User: The target is a RidA family protein from Sphingomonadales.

Target sequence: MAALVGALGLSAGAWAGPVEYYPTGAPPSARPFSEAVRVDDILYLSGEIGTTESGALASGGLPGEARQVMENIGAKLRKRGLGFDDVFKCTVMLADITRWAEFNAVYINYFKPGRLPARSAFGANGLALGAAVELECSAKFPD

Starting nanobody, numbered sequentially along the chain: QVQLQESGGGLVQPGGSLRLSCAASGTNIKLSIMGWYRQAPGKERELVASIGTNGNTFYAESVEGRFTISRDNVKNTLYLQMNSLKPEDTAMYYCRDLIRGSWGQGTQVTVSS

Folding the sequences together gives this model.
């Protein structure tokens, strides 16, 4: 079937193509996961931590890392023609759940009132690189 | 250099009100996420309210409905209106620019028993 051509641009509300995998740009031996995966109209992003372009965690503690997490997610969404208005679900992982208020203070600024995603939040006993927060979000492509 | 100066603390009776102010220089508070933290004796510093660039606010559950954060972008000043004060609200209150990480020196609020 010529689904390869149809998968690239034939989506006027009848999208039925294969699952699309968007690479991280790093070798699989370094990062054994996709940056994002599209299934039908849904984009599933991998979890993001607050790393800068240098690969180091952003300074400024939890608020600084949270800002960087949101910026990293925003960048990944824009690569697919999406924005935070398209996000409908997020999962928050905190190294210290008692500080979720500080995360919320940053997070809420990226969404419109009345368009907050569904969300879970919980504490973890550790995150990659010793991060204070990791955020995983999913978005829907508009019809 | 961001400088944040709190004022308006003091002694108040339970049920009373206070309005805290935070005068900012070296930053435009409209373009940042600004917050009020408090530290009660023997406790860690905690966020009680914040206001972001788009005007969205967040409140700790313990103060929601009693405290109101606001800002005056012309005066570059952040406010915290504290109503229905309780002894549990006794703390040093700090203003913070969450993006730049800057802190004020704090203002004491004491709710008499």
């Amino acid at each position: 079937m010529a689904a390869l051509v149809g998968a690239l641009g034939l989506s006027a509300g009848a999208w039925a193509g294969p699952v699309e995998y968007y690479p991280t740009g790093a070798p699989p031996s370094a990062r054994p996961f996709s940056e994002a995966v599209r299934v039908d109209d849904i984009l599933y992003l991998s979890g993001e931590i607050g790393t800068t372009e240098s690969g180091a965690l952003a300074s400024g503690g939890l608020p600084g890392e949270a800002r960087q997490v949101m910026e990293n997610i925003g960048a990944k969404l824009r690569k697919r023609g999406l924005g935070f208005d398209d996000v409908f679900k997020c999962t928050v992982m905190l190294a210290d759940i008692t500080r979720w208020a500080e995360f919320n203070a940053v997070y809420i600024n990226y969404f419109k009132p009345g368009r907050l995603p569904a969300r879970s939040a919980f504490g973890a006993n550790g995150l990659a690189l010793g991060a204070a927060v990791e955020l995983e979000c999913s978005a829907k492509f508009p019809d | 250099q961001v400088q944040l100066q709190e004022s308006g603390g003091g002694l108040v009776q339970p049920g009373g009100s206070l309005r805290l102010s935070c005068a900012a220089s070296g930053t435009n508070i409209k373009l940042s996420i600004m917050g009020w933290y408090r530290q009660a004796p023997g406790k860690e510093r905690e966020l009680v309210a914040s206001i972001g660039t788009n005007g969205n606010t967040f409140y700790a559950e313990s103060v929601e409905g009693r405290f109101t954060i606001s800002r005056d972008n012309v005066k570059n000043t952040l406010y915290l209106q504290m109503n229905s004060l309780k002894p549990e609200d006794t703390a040093m209150y700090y203003c913070r620019d969450l993006i730049r990480g800057s802190w004020g020196q704090g203002t004491q609020v004491t709710v008499s028993s």

Model: All structures and effects here are model predictions, untested by experiment.

User: Does p.Ile33Gly weaken or strengthen predicted binding?

Model: It weakens it greatly. The binder's Ile33, in CDR1, rests against target Val106 and Asn109. Glycine has no side chain to cover that helix surface, which probably explains why no reliable complex emerges. The starting design remains the parent.

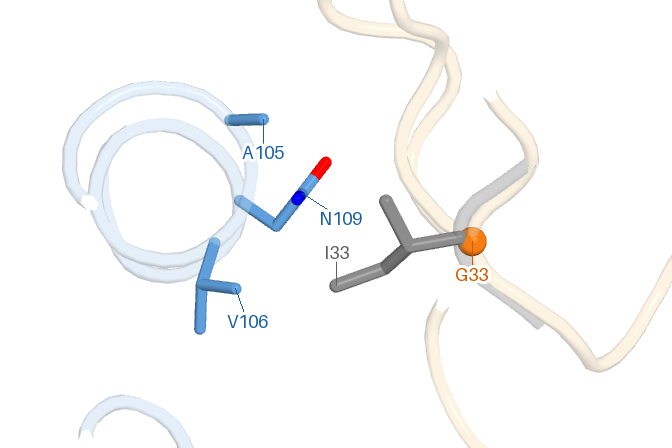
The p.Ile33Gly variant is overlaid on the parent's pose near Ala105, Val106 and Asn109, with old side chains gray, new ones orange and target residues blue. In every panel, a dashed line is a polar contact in that particular model; the description keeps to bonds found in a majority of the models.

User: How would you classify the effect of p.Leu98Phe on predicted binding?

Model: Sharply decreased. Leu98, in the binder's CDR3, lies against target Pro63. Phenylalanine is also hydrophobic, yet the model cannot place this variant convincingly, so the larger, flat ring may be the wrong shape.

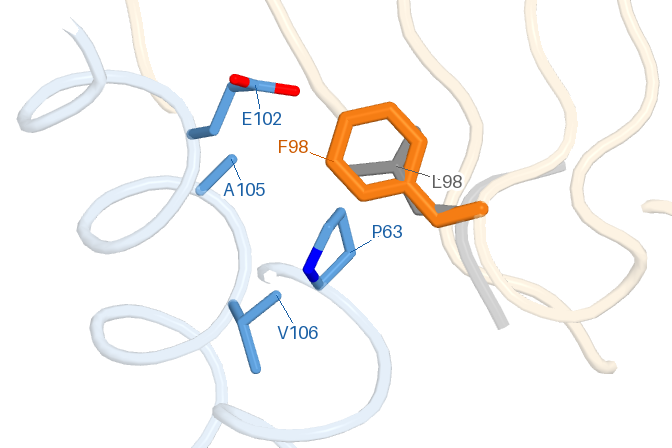
The p.Leu98Phe site is shown with target Pro63, Glu102, Ala105 and Val106.

User: Is the variant with p.Leu31Asp and p.Ile99Pro predicted to bind better than the parent, worse, or the same?

Model: Much better, and it becomes the parent. Binder position 31, in CDR1, makes no lasting contact as either residue. In CDR3, proline leans on target Arg67 as isoleucine does.

The binder's Arg96 gains a hydrogen bond to the target's Gly60 backbone and contact with Pro63, but gives up its salt bridge to Glu102. Binder Leu47 also loses target Ala101, and binder Asn56 its hydrogen bond to the target's Phe111 backbone. Proline restricts the backbone and may shape CDR3 favorably, though this pair cannot separate the two mutations' effects.

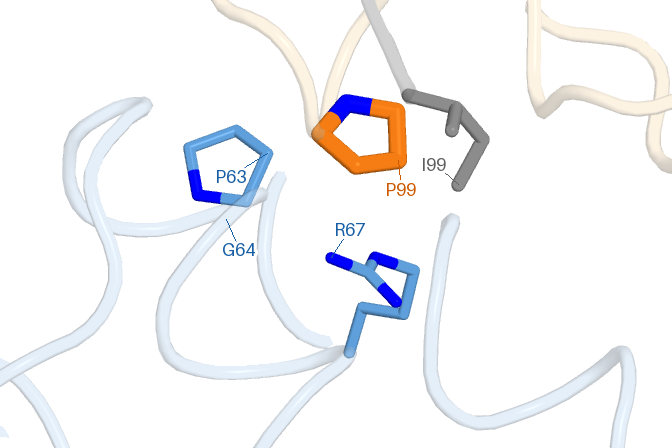
The p.Ile99Pro site is shown with target Pro63, Gly64 and Arg67.

User: How does p.Phe58Leu alter predicted recognition of the target?

Model: Recognition improves, so this is the new parent. In CDR2, the parent's Phe58 touches target Ala101, whereas leucine meets Asn104 and Ile108. The smaller, branched side chain seems to fit this helix better.

Binder Leu47 regains target Ala101, and binder Arg96 its salt bridge to target Glu102. The binder's Thr53 backbone now hydrogen-bonds to target Asn109, while its Asn54 loses a bond to that residue's backbone.

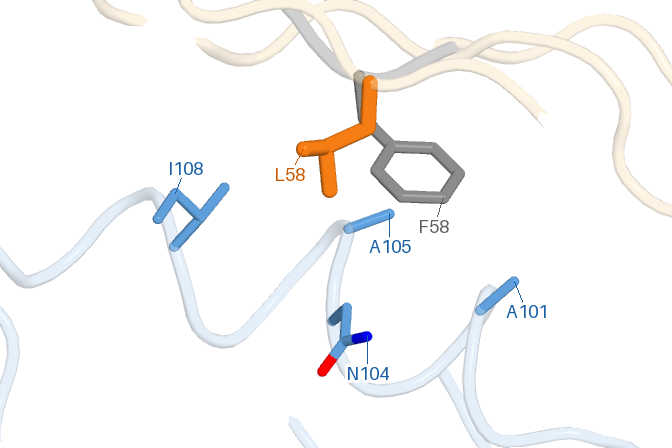
The p.Phe58Leu site is shown with target Ala101, Asn104, Ala105 and Ile108.

User: How does p.Pro99Asn affect the computed favorability of binding?

Model: It goes down steeply, so proline stays. Asparagine still touches target Arg67, and binder Asn54 recovers its bond to target Asn109, but binder Arg96 loses its bond to the target's Gly60 backbone. A more flexible CDR3 may position that arginine less well.

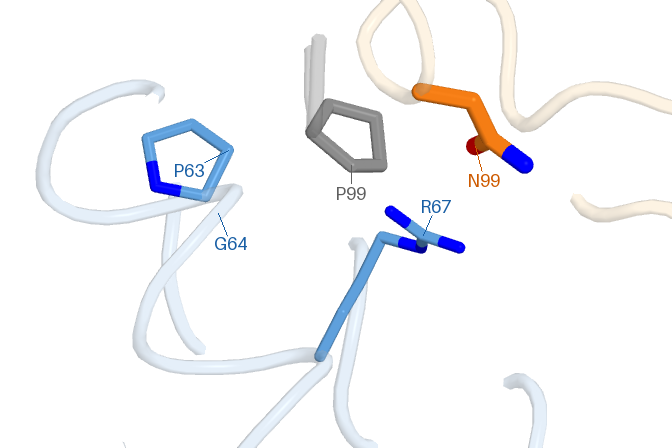
The p.Pro99Asn site is shown with target Pro63, Gly64 and Arg67.

User: Do p.Ser50Thr and p.Leu98Thr together weaken or strengthen modelled binding?

Model: They weaken it severely, leaving no dependable pose. In the parent, Ser50 of CDR2 only grazes target Ala105, and Leu98 covers target Pro63. Threonine could crowd the first site or be too short and polar for the second; either or both may be responsible.

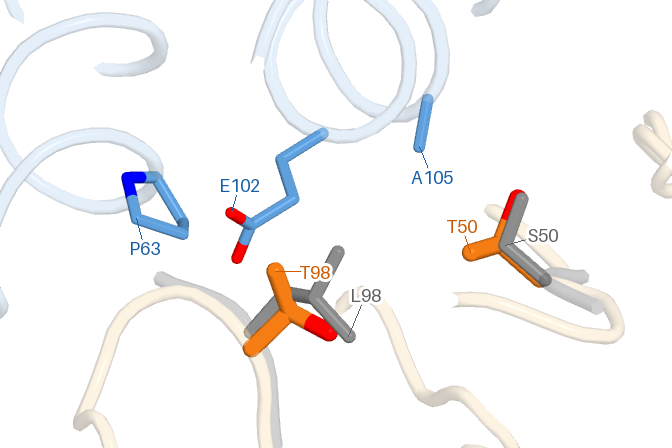
The p.Leu98Thr and p.Ser50Thr sites are shown with target Pro63, Glu102 and Ala105.

User: With p.Asn56Val, is predicted binding increased, decreased or unchanged?

Model: Increased, and this variant takes over as parent. The binder's Asn56, in CDR2, by now only brushes target Ile108 and Phe111. Valine settles against Ile108, and a nonpolar side chain plausibly suits that greasy neighbor better than an amide does.

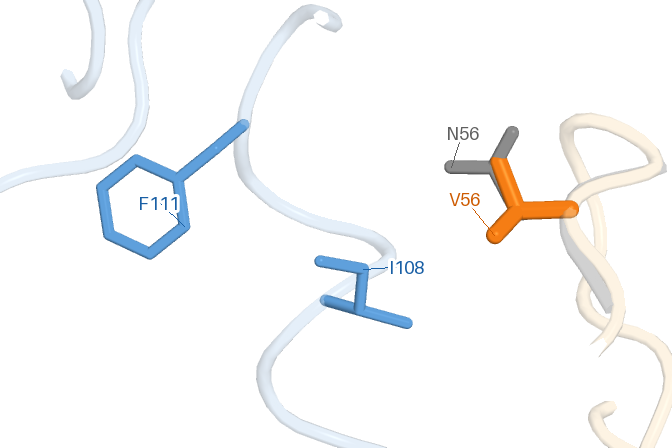
The p.Asn56Val site is shown with target Ile108 and Phe111.

User: How does p.Ser50Gly compare with the parent in predicted binding?

Model: It is worse, so serine stays. The binder loses serine's faint contact with target Ala105, although its Leu58 now reaches that residue. These small shifts do not clearly explain the decline; glycine may loosen the binder's strand.

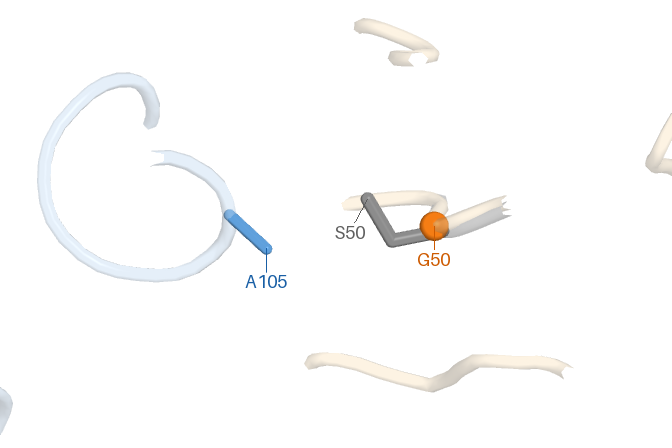
The p.Ser50Gly site is shown with target Ala105.

User: What does p.Pro99Ile do to modelled recognition?

Model: Recognition worsens greatly. Isoleucine keeps the contact with target Arg67, but binder Arg96 loses both target Gly60 and Pro63. Binder Arg100 also moves away from the like-charged target Arg67, without rescuing the variant. Because Asp31 is still present, this reversal suggests that proline is important to the earlier paired gain.

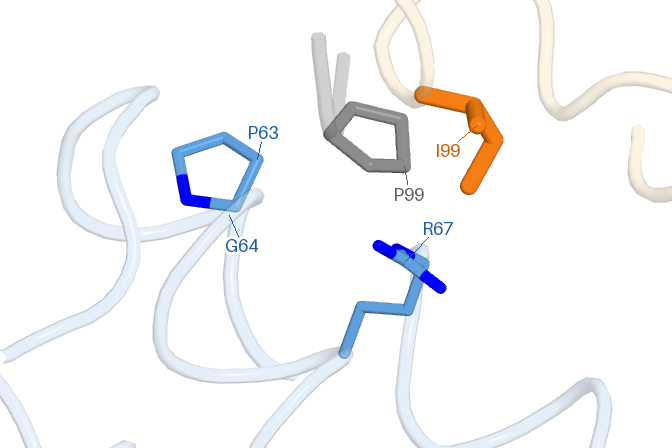
The p.Pro99Ile site is shown with target Pro63, Gly64 and Arg67.

User: Does p.Arg100Thr make binding more or less favorable in the model?

Model: It is essentially unaffected, and the parent stands. The binder's Arg100, in CDR3, sits near the similarly positive target Arg67, while threonine just skims target Gly60. Removing the charge brings no clear benefit, so any repulsion is probably mild.

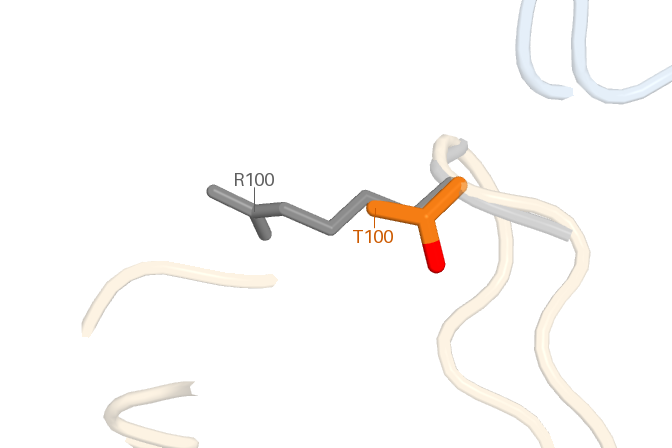
The p.Arg100Thr site is shown, with no target residue near enough to draw.

User: Do p.Ile33Ala and p.Pro99Ile together strengthen or weaken predicted binding?

Model: They weaken it greatly, and no trustworthy complex forms. The parent's Ile33 spans target Ala105, Val106 and Asn109, a patch alanine is probably too short to cover. However, replacing the proline beside target Arg67 with isoleucine is very damaging alone, so alanine's share is unknown.

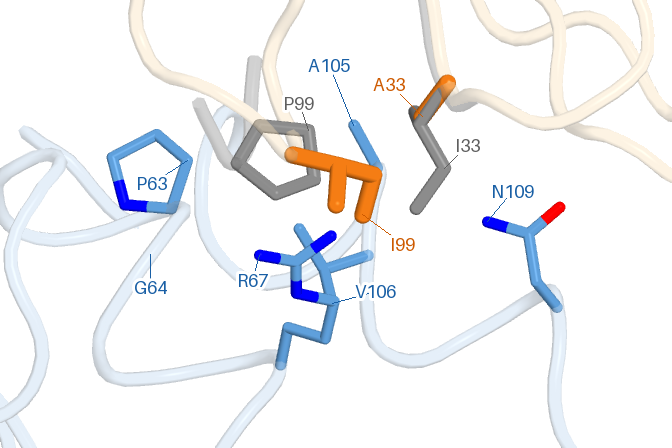
The variant with p.Pro99Ile and p.Ile33Ala is overlaid on the parent's pose near target Pro63, Gly64, Arg67, Ala105, Val106 and Asn109.

User: How would you classify predicted binding with p.Pro99Arg?

Model: Greatly decreased. The parent's proline rests on target Arg67, but with arginine the model finds no convincing arrangement. Facing positive charges may add to the cost of losing proline's rigidity.

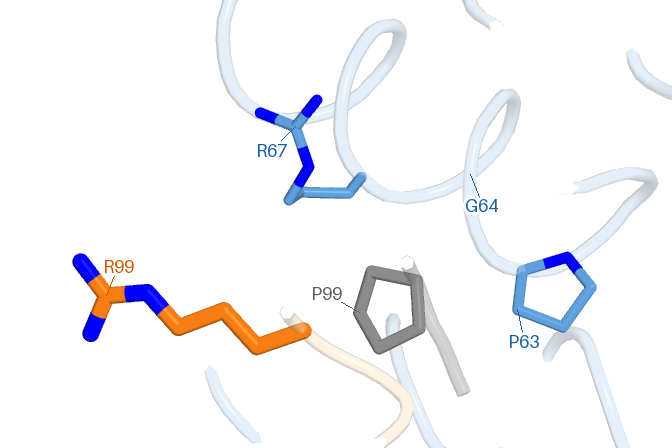
The p.Pro99Arg site is shown with target Pro63, Gly64 and Arg67.

User: Is p.Ile33Asp expected to bind better, worse or the same?

Model: Far worse, with no reliable pose. Isoleucine's hydrocarbon covers target Ala105, Val106 and Asn109, where a carboxylate would shed water without finding a positive partner. Like glycine, aspartate probably fails to supply the nonpolar bulk this patch favors.

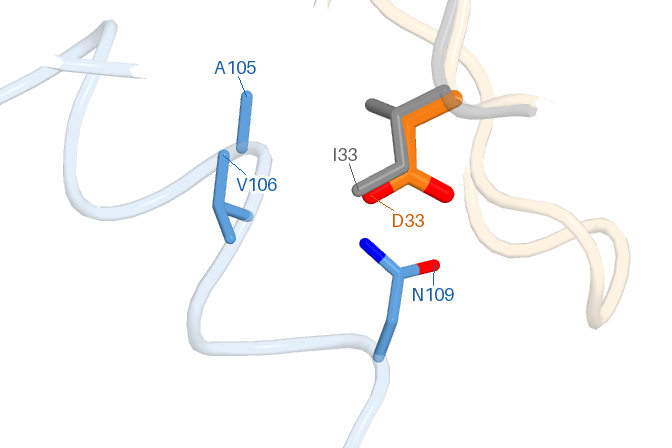
The p.Ile33Asp variant is overlaid on the parent's pose near target Ala105, Val106 and Asn109.

User: How does p.Gly52Tyr alter recognition in the model?

Model: Recognition worsens drastically. The binder's Gly52, in CDR2, lightly touches target Asn109, and the tyrosine variant cannot be placed with any certainty. There is probably no room for a large ring so close to the helix.

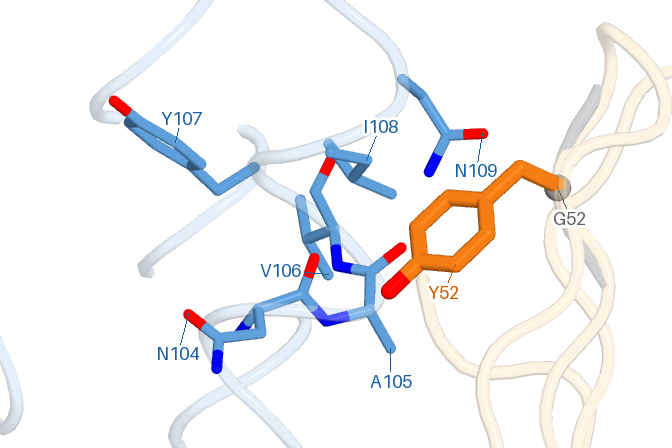
The p.Gly52Tyr variant is overlaid on the parent's pose beside target Asn104 through Asn109.

User: How do p.Ser50Thr and p.Leu98Lys together affect the computed favorability of binding?

Model: It drops steeply, and no credible pose remains. Lysine puts a charge where binder Leu98 makes nonpolar contact with target Pro63, while threonine adds a methyl near target Ala105. Both variants carrying Thr50 also change Leu98, so the blame cannot be divided.

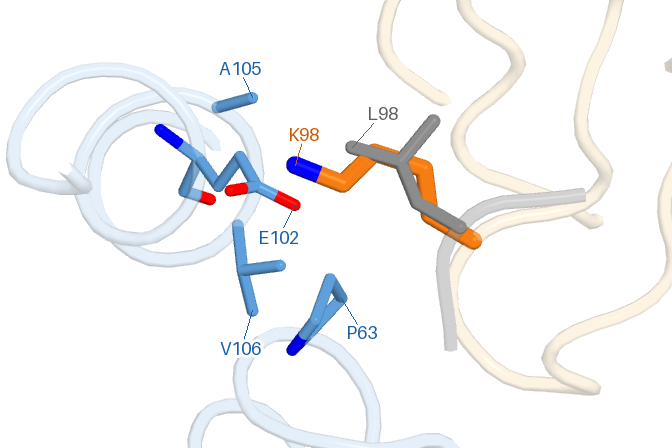
The p.Leu98Lys site is overlaid on the parent's pose near target Pro63, Glu102, Ala105 and Val106.

User: Does p.Pro99Leu weaken or strengthen predicted binding?

Model: It weakens it, though less than isoleucine does. Leucine still meets target Arg67, but binder Arg96 again lets go of target Gly60 and Pro63, and binder Arg100 leaves target Arg67. This fits a loop-shaping role for proline, although the contacts do not explain why leucine costs less.

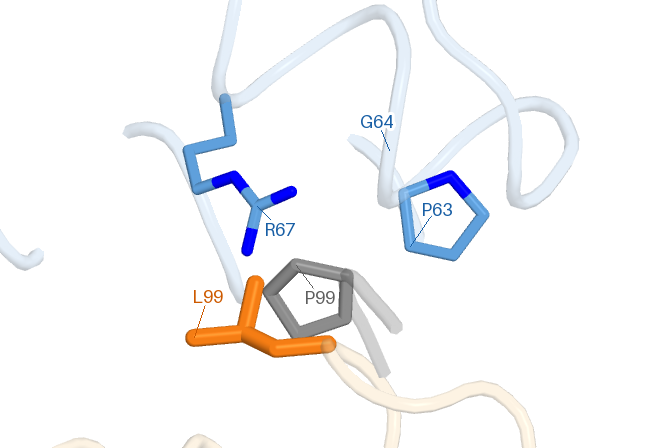
The p.Pro99Leu site is shown with target Pro63, Gly64 and Arg67.

User: With p.Val56Trp, is modelled binding increased, decreased or unchanged?

Model: About unchanged, so valine stays. Tryptophan keeps valine's contact with target Ile108 and extends to Lys112, Pro113 and Leu116, while binder Arg96 loses target Pro63. The site evidently accepts bulk, but the wider footprint yields no net gain.

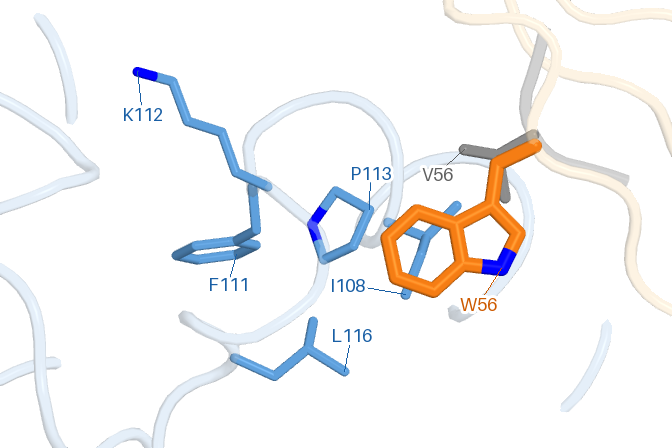
The p.Val56Trp site is shown with target Ile108, Phe111, Lys112, Pro113 and Leu116.

User: Is the variant with p.Val56Tyr and p.Pro99Ile predicted to bind better, worse or the same?

Model: Worse, so the parent is kept. Tyrosine retains target Ile108 and adds Pro113, and isoleucine still touches target Arg67. As with p.Pro99Ile alone, binder Arg96 loses target Gly60 and Pro63, and binder Arg100 moves off target Arg67. The decline is smaller this time, so tyrosine may partly compensate, but it has no variant of its own.

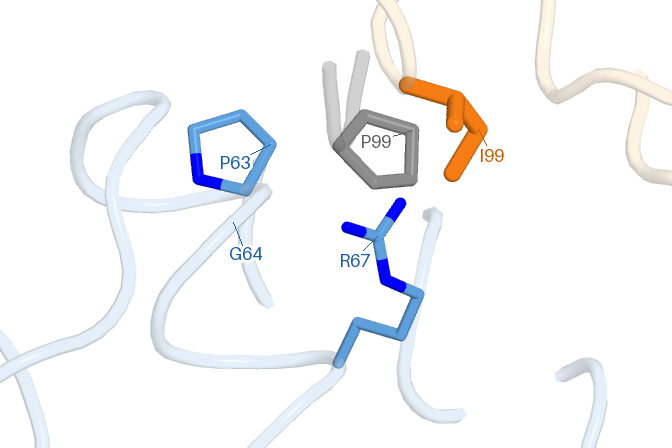
The p.Pro99Ile site is shown with target Pro63, Gly64 and Arg67.

User: Which design is best overall, and what does this target want from a binder?

Model: The best carries p.Leu31Asp, p.Asn56Val, p.Phe58Leu and p.Ile99Pro. It has a confidently modelled interface and is predicted to bind far better than the start.

Final sequence: QVQLQESGGGLVQPGGSLRLSCAASGTNIKDSIMGWYRQAPGKERELVASIGTNGVTLYAESVEGRFTISRDNVKNTLYLQMNSLKPEDTAMYYCRDLPRGSWGQGTQVTVSS

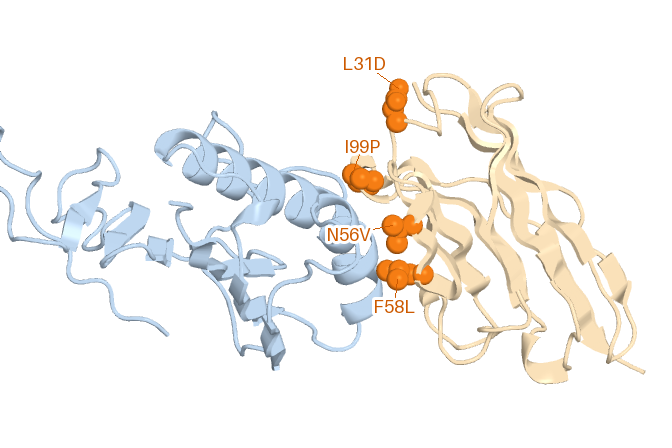
The final complex shows the target in pale blue and the binder in pale orange, with side chains that differ from the start as orange spheres.

The predictions favor aliphatic side chains against the target's helices: binder Ile33 on Ala105, Val106 and Asn109, Leu58 on Asn104 and Ile108, Val56 on Ile108, and Leu98 on Pro63. Position 56 also tolerates tryptophan.

They favor proline at binder position 99, beside target Arg67, apparently because it helps binder Arg96 reach the target's Gly60 backbone. Target Glu102 takes a salt bridge from that arginine and a hydrogen bond from framework Tyr37, with framework Leu47 alongside. These three binder residues are never mutated, so their importance is inferred from contacts alone.

The predictions argue against replacing Pro99, and against glycine or aspartate at binder position 33, phenylalanine at 98, glycine at 50 and a large ring at 52.